The target is the bacterial RNA-binding protein Hfq.

Target sequence: MAYPDFNADKPSAKKKGKKSHEKNRKPQDLFLLSARRNRTSVTVFLVNGFQMRGVITGFDSFVVILESDGKQQMLYKHAISTIVPIAAIDLKGAEESEE

Starting antibody Fv, with each chain numbered sequentially: VH: QVQLVQSGAEVKKPGASVKVSCKASGYTFADQLIHWVRQAPGQGLEWMGYIEPKSGDTKYNEKFKGKATMTSDTSASTAYMELSSLRSDDTAVYYCARESPFINNSLAYWGQGTTVTVSS VL: DIVMTQSPSTLSASVGDRVTITCKASQSIIGNLAWYQQKPGKAPKLLISDKSSLQSGVPSRFSGSGSGTEFTLTISSLQPDDFATYFCQQDRLPPLTFGQGTKLEIK

The predicted pose of the binder on its target:
């Protein structure tokens, strides 16, 4: 675990180790970054049973922005059940292609 | 105004091939799936598959694998479907269609259809 | 494959009638069902998506309901323009599949 100083949600302190670790992103982040970067078409299954098709153009900890036909919708992550890309996401390559 | 305009009617003999075109306008062609649906005379609708123009990715109904080949030309905003080794039971109207924005697999925009007749 | 079965195959009705068309799925599709109208020589027209969401420009006399495996299309007061063939379609999983159609004829 490696976290310097202050940033995180907590408070500093824990201990170290301490380098720039943005390369070790969680699978969710790698999936979303790759889908956005490559404009991979996805189907988003909502917990209420609706299905949406579009391209992920933005996201943060709480939301995903889906775009289709020049239109945008913001989806709260807690309303999403599953995201199915039209083609498999290469999580290994996504990790190496940061930003 | 989303519009799909298909090539004209075709009459073919058994064993021949046919390539149907579907020219799109009014949206960014590369970003939307093009589905193909057939309708034999007096029959219902059969989904044949789709292509995503920007990636070339395709999904075929297993029934039409080997029969249909879907391609696209993004620079011409045109999708194509080729049917090979035609038989008389390939006689049908073939439609291209596009999904509604955001709505998975519900087909809001349709071409006018291309009649393919296979007869000796 | 998810088999979609419509009933009836043919329905005769008069202008002003309330008509109902039923569509059954061979397994649950939750609410992932669309309804189409098709007139002779024309492409299908999407009427309803997500079991009950009316497409823009579709008259409010059309409505959809149901869930799981059983769905209905209702026309509350039939108009002359409504005589056509109607198809349901599941849009939950490929291969996408349509019902066999219901031909709505003038009595």
């Amino acid at each position: 675990m490696a976290y310097p100083d202050f940033n995180a949600d907590k408070p500093s302190a824990k201990k170290k180790g301490k380098k720039s670790h943005e390369k070790n992103r969680k699978p969710q982040d790698l999936f979303l970054l790759s889908a956005r970067r490559n404009r991979t078409s996805v189907t988003v299954f909502l917990v209420n049973g609706f299905q949406m098709r579009g391209v992920i153009t933005g996201f943060d900890s709480f939301v995903v922005i889906l775009e289709s036909d020049g239109k945008q919708q913001m989806l709260y992550k807690h309303a999403i059940s599953t995201i199915v890309p039209i083609a498999a996401i290469d999580l290994k390559g996504a990790e190496e292609s940061e930003e | 105004q989303v519009q799909l305009v298909q090539s004209g009617a075709e009459v073919k003999k058994p064993g021949a091939s046919v390539k149907v075109s579907c020219k799109a306008s009014g949206y960014t062609f590369a970003d939307q799936l093009i589905h193909w649906v057939r309708q034999a005379p007096g029959q219902g609708l059969e989904w044949m598959g789709y292509i995503e123009p920007k990636s070339g990715d395709t999904k075929y109904n297993e029934k039409f694998k080997g029969k249909a080949t879907m391609t696209s030309d993004t620079s011409a905003s045109t999708a194509y479907m080729e049917l090979s080794s035609l038989r008389s039971d390939d006689t049908a109207v073939y439609y291209c269609a596009r999904e509604s924005p955001f709505i998975n697999n519900s087909l809001a925009y349709w071409g006018q259809g291309t009649t393919v007749t296979v007869s000796s | 494959d998810i088999v979609m079965t419509q009933s009836p195959s043919t329905l005769s009705a008069s202008v002003g009638d309330r008509v109902t068309i039923t569509c059954k799925a061979s397994q649950s599709i939750i609410g992932n069902l669309a309804w189409y109208q098709q007139k002779p020589g024309k492409a299908p027209k999407l009427l309803i998506s997500d079991k009950s969401s009316l497409q823009s420009g579709v008259p409010s006399r059309f409505s959809g309901s149901g869930s799981g495996t059983e769905f209905t299309l209702t026309i509350s007061s039939l108009q002359p323009d409504d005589f056509a063939t109607y198809f349901c379609q599941q849009d939950r999983l490929p291969p996408l599949t349509f019902g066999q159609g219901t031909k709505l004829e003038i009595k």

Every structure and effect described here is a prediction, and none rests on a binding measurement.

Round 1 makes two mutations together: glycine in place of heavy Asp31, in CDR-H1, and glutamine in place of light Arg92, in CDR-L3. In the starting design the aspartate forms a salt bridge with Hfq Arg39, while the arginine only grazes Hfq Gln51. The variant is a far poorer predicted binder than the start, and the model cannot place it on the target with confidence. Loss of the salt bridge is a tempting explanation, but either mutation could be responsible. Neither is kept.

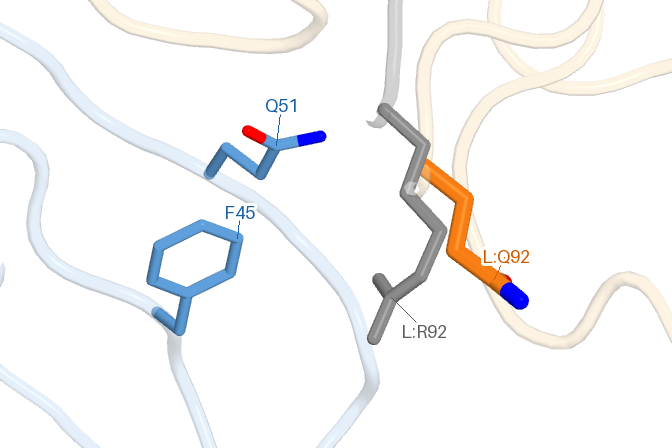
Glutamine in place of light Arg92, with the old side chain in gray, the new one in orange, and Hfq Phe45 and Gln51 in blue. Throughout, dashed lines are the polar contacts of just the one model drawn; the text follows the consensus of the predictions, so the two can differ.

Round 2 changes only the light chain, putting tyrosine in place of light Arg92, the residue that brushes Hfq Gln51. The calculation strongly disfavors it and finds no reliable binding arrangement. So slight a contact does not explain so large an effect. The arginine may matter through its charge or by shaping its own loop, and it stays.

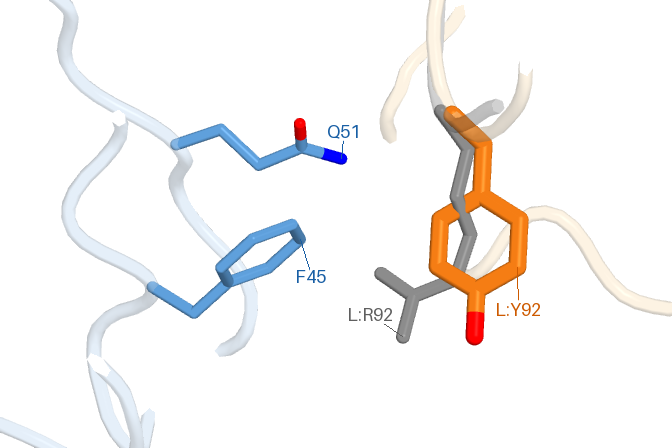
Tyrosine in place of light Arg92, overlaid on the earlier pose near Hfq Phe45 and Gln51.

Round 3 moves to CDR-H3, with serine in place of heavy Phe102. The phenylalanine lies against Hfq Met52, Leu66, Glu67, Ser68, Lys71, Gln72 and Gln73, and its backbone hydrogen-bonds to Hfq Ser68 and to the backbone of Hfq Arg53. Predicted affinity is far lower, and no convincing complex emerges. A small polar side chain probably leaves bare the broad stretch of strand surface that the ring covers. The start remains the running best.

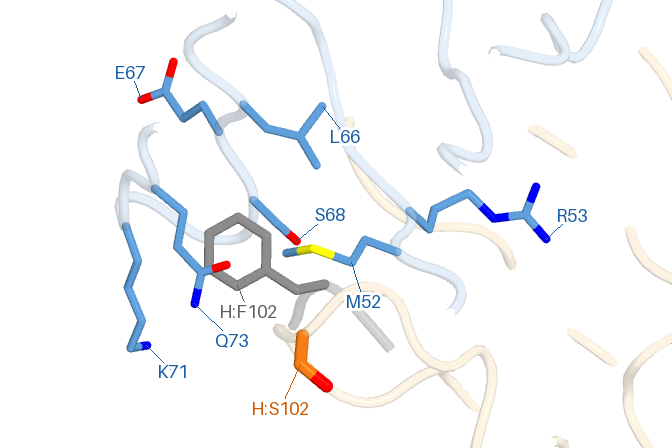
Serine in place of heavy Phe102, overlaid on the earlier pose among Hfq residues including Met52, Arg53 and Leu66.

Round 4 tries glycine in place of heavy Phe102, so that no side chain faces the patch around Hfq Met52 and Leu66. By the model, this variant is much less likely to bind, and it is dropped. Its position on Hfq is uncertain. Glycine can in principle make the same backbone hydrogen bonds, which suggests that those bonds need the packed ring, or a less flexible loop, to hold them in register.

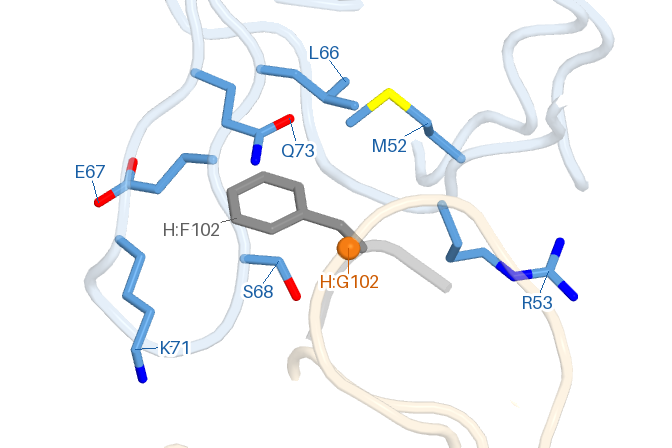
Glycine in place of heavy Phe102, set on the earlier pose with Hfq Met52, Arg53, Ser68 and their neighbors.

Round 5 puts leucine in place of heavy Phe102, offering that same Hfq patch an aliphatic side chain. The modelled interface deteriorates sharply, to the point that no placement can be trusted. Hydrophobic character alone is apparently insufficient. Leucine is smaller than phenylalanine and lacks its flat face, so it may be unable to span the surface from Hfq Met52 to Gln73. The phenylalanine is retained.

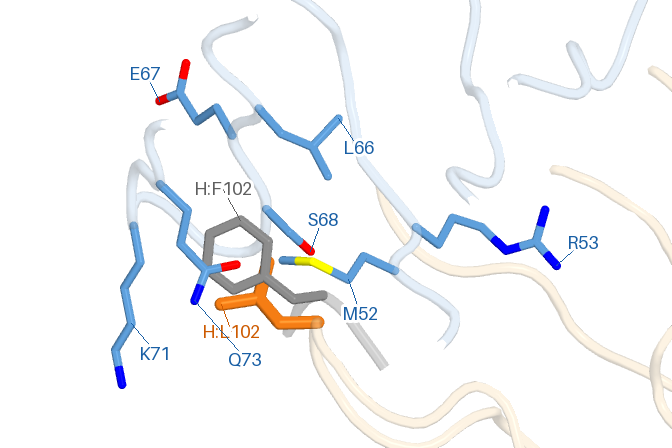
Leucine in place of heavy Phe102, with Hfq Met52, Leu66, Lys71, Gln73 and nearby residues.

Round 6 introduces alanine in place of heavy Asn104, further along CDR-H3. The asparagine rests against Hfq Thr43, Gln51 and Arg53 and hydrogen-bonds to the latter two. The result is a far better predicted binder, which becomes the running best. Alanine still fits against Gln51 and Arg53, and its backbone now hydrogen-bonds to the backbone of Hfq Gln51. The likely reason is that a methyl group lets the loop settle close enough to pair with the target strand. A side chain can make respectable hydrogen bonds and still obstruct a better arrangement.

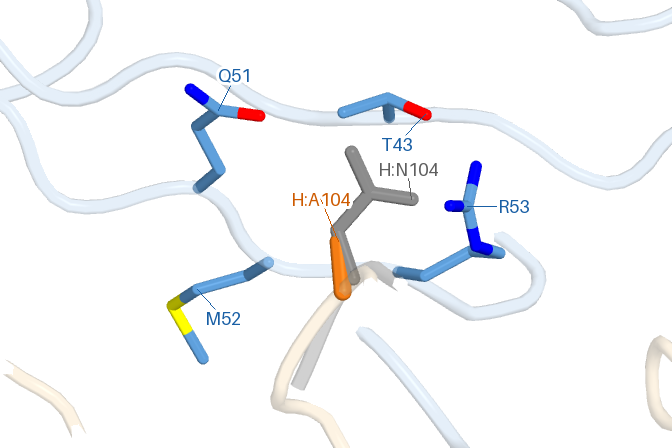
Alanine in place of heavy Asn104, beside Hfq Thr43, Gln51, Met52 and Arg53.

Round 7, built on the design carrying heavy Ala104, puts serine in place of heavy Glu52 in CDR-H2. The glutamate hydrogen-bonds to Hfq Ser41 and leans on Hfq Ile86. This mutation is heavily disfavored by the calculation and is discarded. There is no dependable structure to inspect, but serine is plausibly too short to reach both target loops, even though it can form hydrogen bonds.

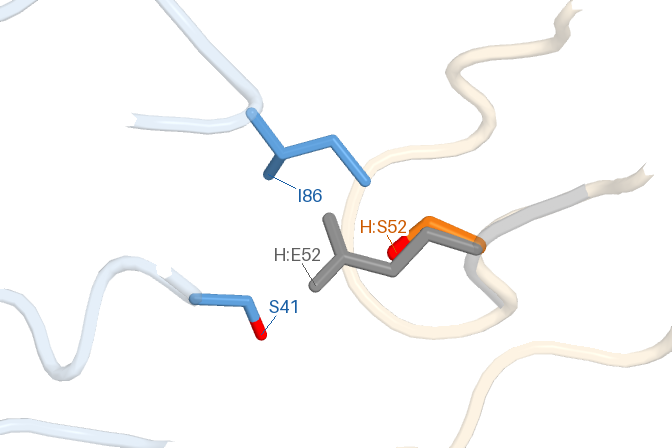
Serine in place of heavy Glu52, superimposed on the earlier pose with Hfq Ser41 and Ile86.

Round 8 tests isoleucine in place of heavy Phe102, whose ring covers Hfq Met52, Leu66 and the adjoining strand residues. Predicted affinity falls far below that of the running best, and the model settles on no clear binding mode. Like leucine, isoleucine supplies hydrophobic bulk without a ring. Taken with serine and glycine, these results point to a need for the size and flat shape of phenylalanine, which stays.

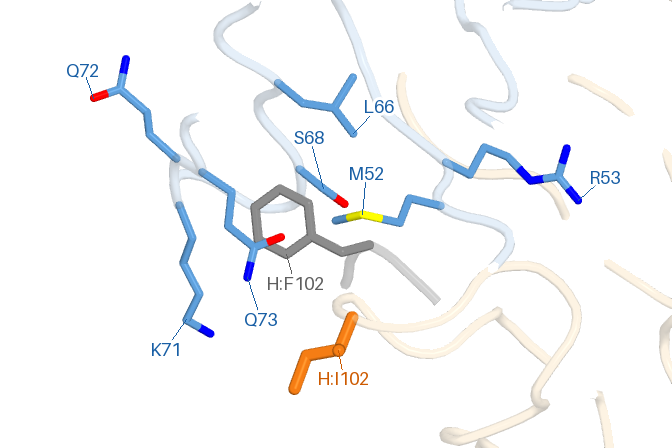
Isoleucine in place of heavy Phe102, laid onto the earlier pose among Hfq residues including Met52, Leu66 and Gln72.

Round 9 reverses a charge in CDR-H2, with glutamate in place of heavy Lys54. In the running best, the lysine hydrogen-bonds to Hfq Ser41 and to the backbone of Hfq Arg39. The model makes the variant much less likely to bind and gives it no credible position, so it is set aside. An acid might seem a natural neighbor for Arg39, but the lysine's bond is to the backbone, whose carbonyl needs a donor. Glutamate cannot serve as one, and may be repelled by that oxygen.

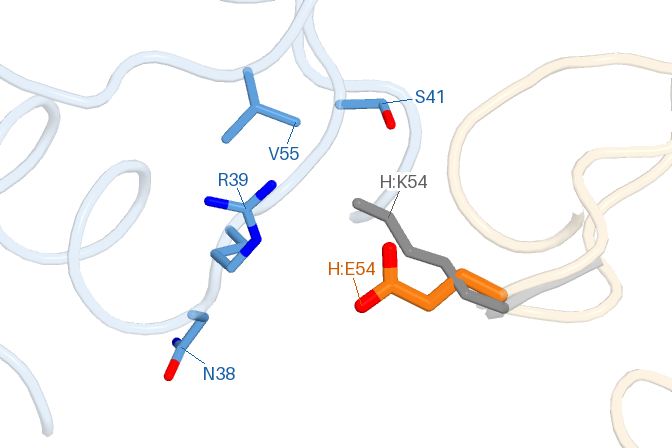
Glutamate in place of heavy Lys54, overlaid on the earlier pose with Hfq Asn38, Arg39, Ser41 and Val55.

Round 10 puts tyrosine in place of heavy Glu52, the residue touching Hfq Ser41 and Ile86. The modelled interface improves, and heavy Tyr52 joins heavy Ala104 in the running best. The tyrosine lies against both Ser41 and Ile86 and hydrogen-bonds to the Ser41 backbone, while heavy Asp57 gains contact with Hfq Ala87. The position seems to reward reach and packing surface: serine offers little, glutamate more, and tyrosine a broad ring with a polar tip.

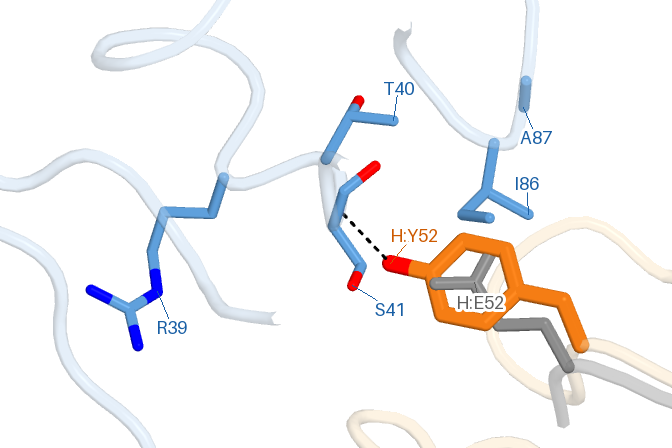
Tyrosine in place of heavy Glu52, with Hfq Arg39, Thr40, Ser41, Ile86 and Ala87.

Round 11 brings glutamate in place of heavy Ala104, which sits against Hfq Gln51 and Arg53 and pairs with the Gln51 backbone. This is a much poorer predicted binder, with no well-defined complex, and the alanine is kept. A salt bridge to Arg53 looks possible on paper, but size probably matters more here. Both asparagine and glutamate fare worse than alanine, as would be expected if the backbones need to approach closely.

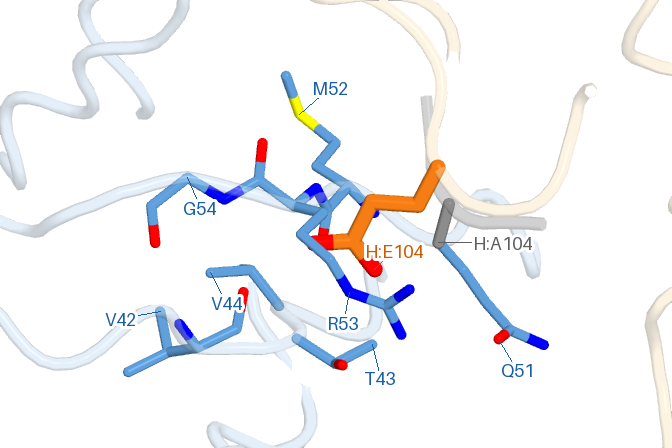
Glutamate in place of heavy Ala104, set on the earlier pose near Hfq Thr43, Gln51, Arg53 and adjacent residues.

Round 12 combines histidine in place of heavy Gln32, in CDR-H1, with tyrosine in place of heavy Ile103, in CDR-H3. The glutamine hydrogen-bonds to Hfq Ser68, and the isoleucine makes only glancing contact with Hfq Gln51 and Arg53. The calculation disfavors the pair by a wide margin, so neither is carried forward.

The new tyrosine packs against Hfq Gly49, Phe50 and Gln51, but the antibody shifts on the target. The histidine lacks the bond to Ser68 and merely skims Hfq Arg53 and Asp69. Heavy Asp31 gains a backbone hydrogen bond to Arg53, yet presses against the like-charged Asp69. Meanwhile heavy Tyr52 loses its bond to Hfq Ser41 and its contact with Hfq Ile86, and heavy Lys54 lets go of the Hfq Arg39 backbone. The local gain seems to be outweighed by losses elsewhere, though the two mutations cannot be judged separately.

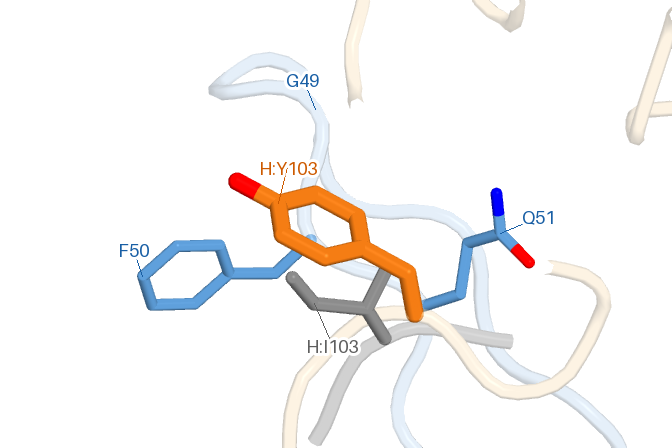
Tyrosine in place of heavy Ile103 beside Hfq Gly49, Phe50 and Gln51, with the old binder laid onto the new pose.

Round 13 tries threonine in place of heavy Asp31, which in the current running best has only marginal contact with Hfq Arg39 and Ser41. Predicted affinity is essentially unchanged, and the mutation is not adopted. Threonine finds packing against Hfq Val55, while heavy Lys54 loses both its bond to the Arg39 backbone and its closeness to that residue's positive charge. These gains and losses may roughly cancel. In this background, at least, heavy position 31 does not need an acid.

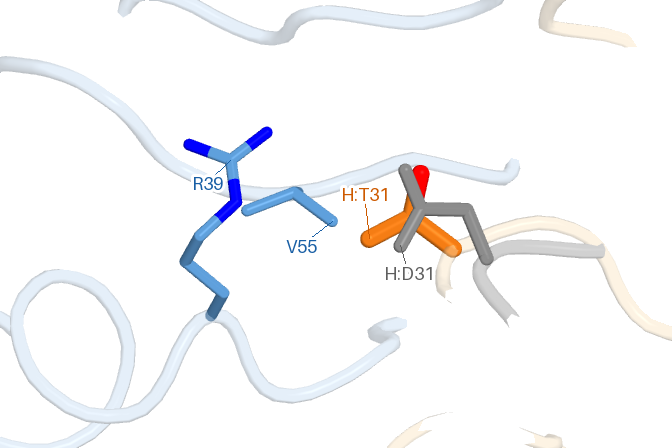
Threonine in place of heavy Asp31, with Hfq Arg39 and Val55.

Round 14 pairs arginine in place of heavy Lys54 with threonine in place of light Asp91, in CDR-L3. The lysine bonds to the backbone of Hfq Arg39 while lying near its positive charge, and the aspartate scarcely reaches Hfq Gln51. The variant is favored by the calculation, and both mutations enter the running best.

The new arginine packs against Arg39 despite their shared charge, and the threonine remains at the fringe of Gln51. Around them the contacts rearrange: heavy Tyr50 meets Hfq Ile86, heavy Asp57 moves from Hfq Ala87 to Ile86, and heavy Tyr52 switches its hydrogen bond from the backbone of Hfq Ser41 to that of Arg39. Closer packing by CDR-H2 could account for the gain, but removing the light-chain charge may contribute too, and neither mutation is tested alone.

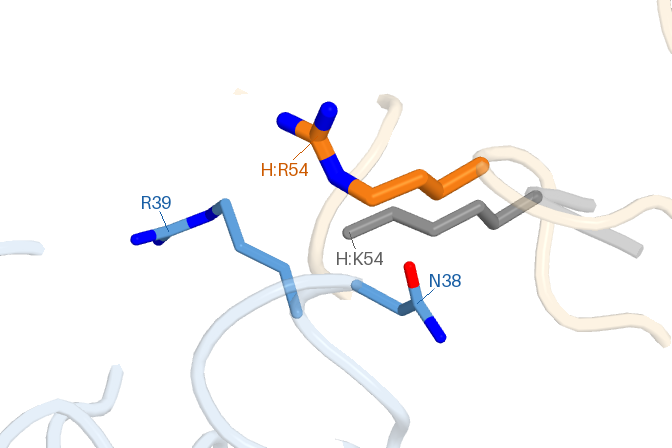
Arginine in place of heavy Lys54, next to Hfq Asn38 and Arg39.

Round 15 puts tyrosine in place of light Ile30, a CDR-L1 residue that just brushes Hfq Gly49. By the model, the variant is about as likely to bind as the running best, which stays as it is. The tyrosine makes no lasting contact with the target, so its extra surface presumably goes unused at the edge of the site.

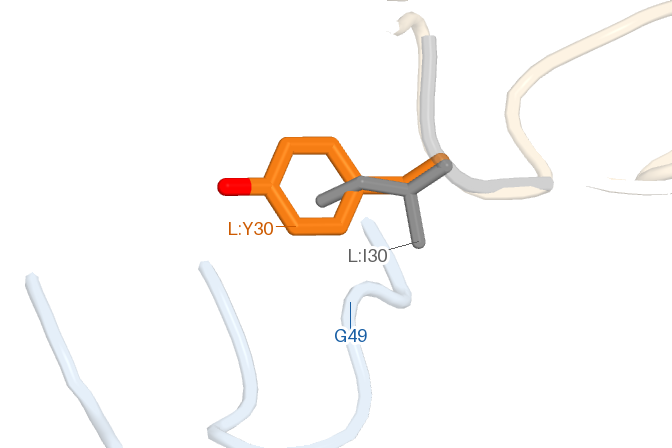
Tyrosine in place of light Ile30, shown with Hfq Gly49.

Round 16 combines tyrosine in place of heavy Glu99, in CDR-H3, with glutamine in place of light Asn32, in CDR-L1. The glutamate lies against Hfq Arg53 in a salt bridge, and the asparagine hydrogen-bonds to Hfq Gln51 and the backbone of Hfq Gly49. The modelled interface deteriorates greatly, and both mutations are dropped.

Tyrosine keeps the packing against Arg53 but cannot pair with its charge, and glutamine keeps the bond to Gln51 but loses the one to Gly49. The backbone hydrogen bonds from heavy Ala104 and light Arg92 to Gln51 also vanish, as does the contact of heavy Asp57 with Hfq Ile86. Either mutation, or both, may disturb a closely fitted polar network.

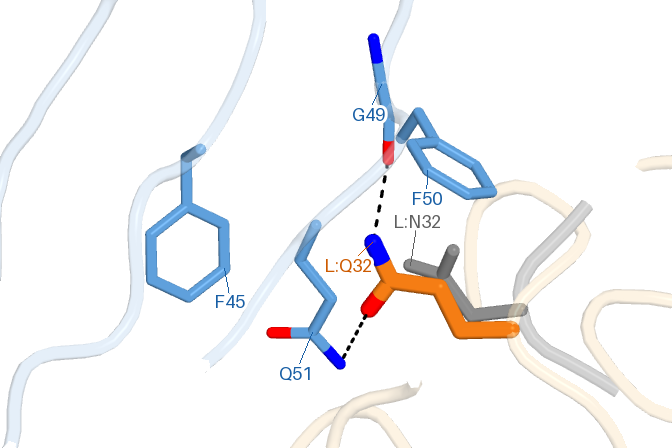
Glutamine in place of light Asn32, with Hfq Phe45, Gly49, Phe50 and Gln51.

The best design overall comes from round 14 and is a far better predicted binder than the start, with a confidently modelled interface. It carries heavy Tyr52, heavy Arg54, heavy Ala104 and light Thr91.

Its sequence: VH: QVQLVQSGAEVKKPGASVKVSCKASGYTFADQLIHWVRQAPGQGLEWMGYIYPRSGDTKYNEKFKGKATMTSDTSASTAYMELSSLRSDDTAVYYCARESPFIANSLAYWGQGTTVTVSS VL: DIVMTQSPSTLSASVGDRVTITCKASQSIIGNLAWYQQKPGKAPKLLISDKSSLQSGVPSRFSGSGSGTEFTLTISSLQPDDFATYFCQQTRLPPLTFGQGTKLEIK

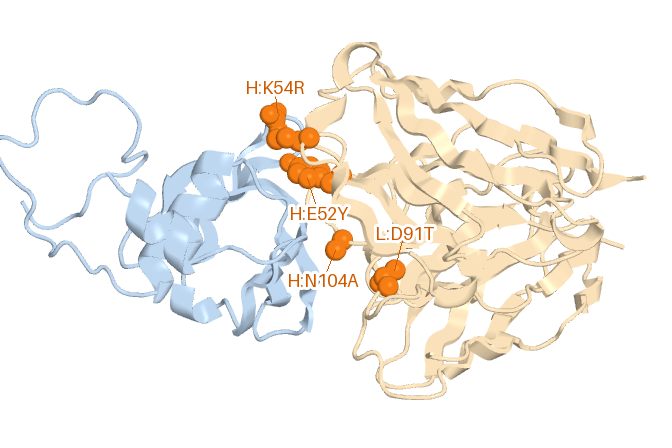
The whole final complex, with Hfq in pale blue, the binder in pale orange and the side chains that differ from the start as orange spheres.

The predictions favor a binder whose CDR-H3 lies snugly along the Hfq strands. That calls for phenylalanine at heavy 102, covering the patch around Hfq Met52 and Leu66, and a small residue, alanine, at heavy 104, where the backbone pairs with Hfq Gln51. Polar partners surround this core: heavy Glu99 and Asn105 for Hfq Arg53, heavy Arg98 for Hfq Asp69, heavy Gln32 for Hfq Ser68, and light Asn32 for Hfq Gly49 and Gln51. None of these is mutated alone, so their individual worth is uncertain.

Against the Hfq loops bearing Arg39, Ser41 and Ile86, the model prefers a large, hydrogen-bonding aromatic at heavy 52 and a long, basic side chain at heavy 54. It also favors keeping light Arg92, for reasons the contacts leave unclear, while threonine at heavy 31 and tyrosine at light 30 make little difference. The calculations argue against small or aliphatic residues at heavy 102, a short side chain at heavy 52, and acids placed at heavy 54 or 104 merely because a target arginine is near. They also suggest caution with new packing that comes at the cost of contacts elsewhere in the interface.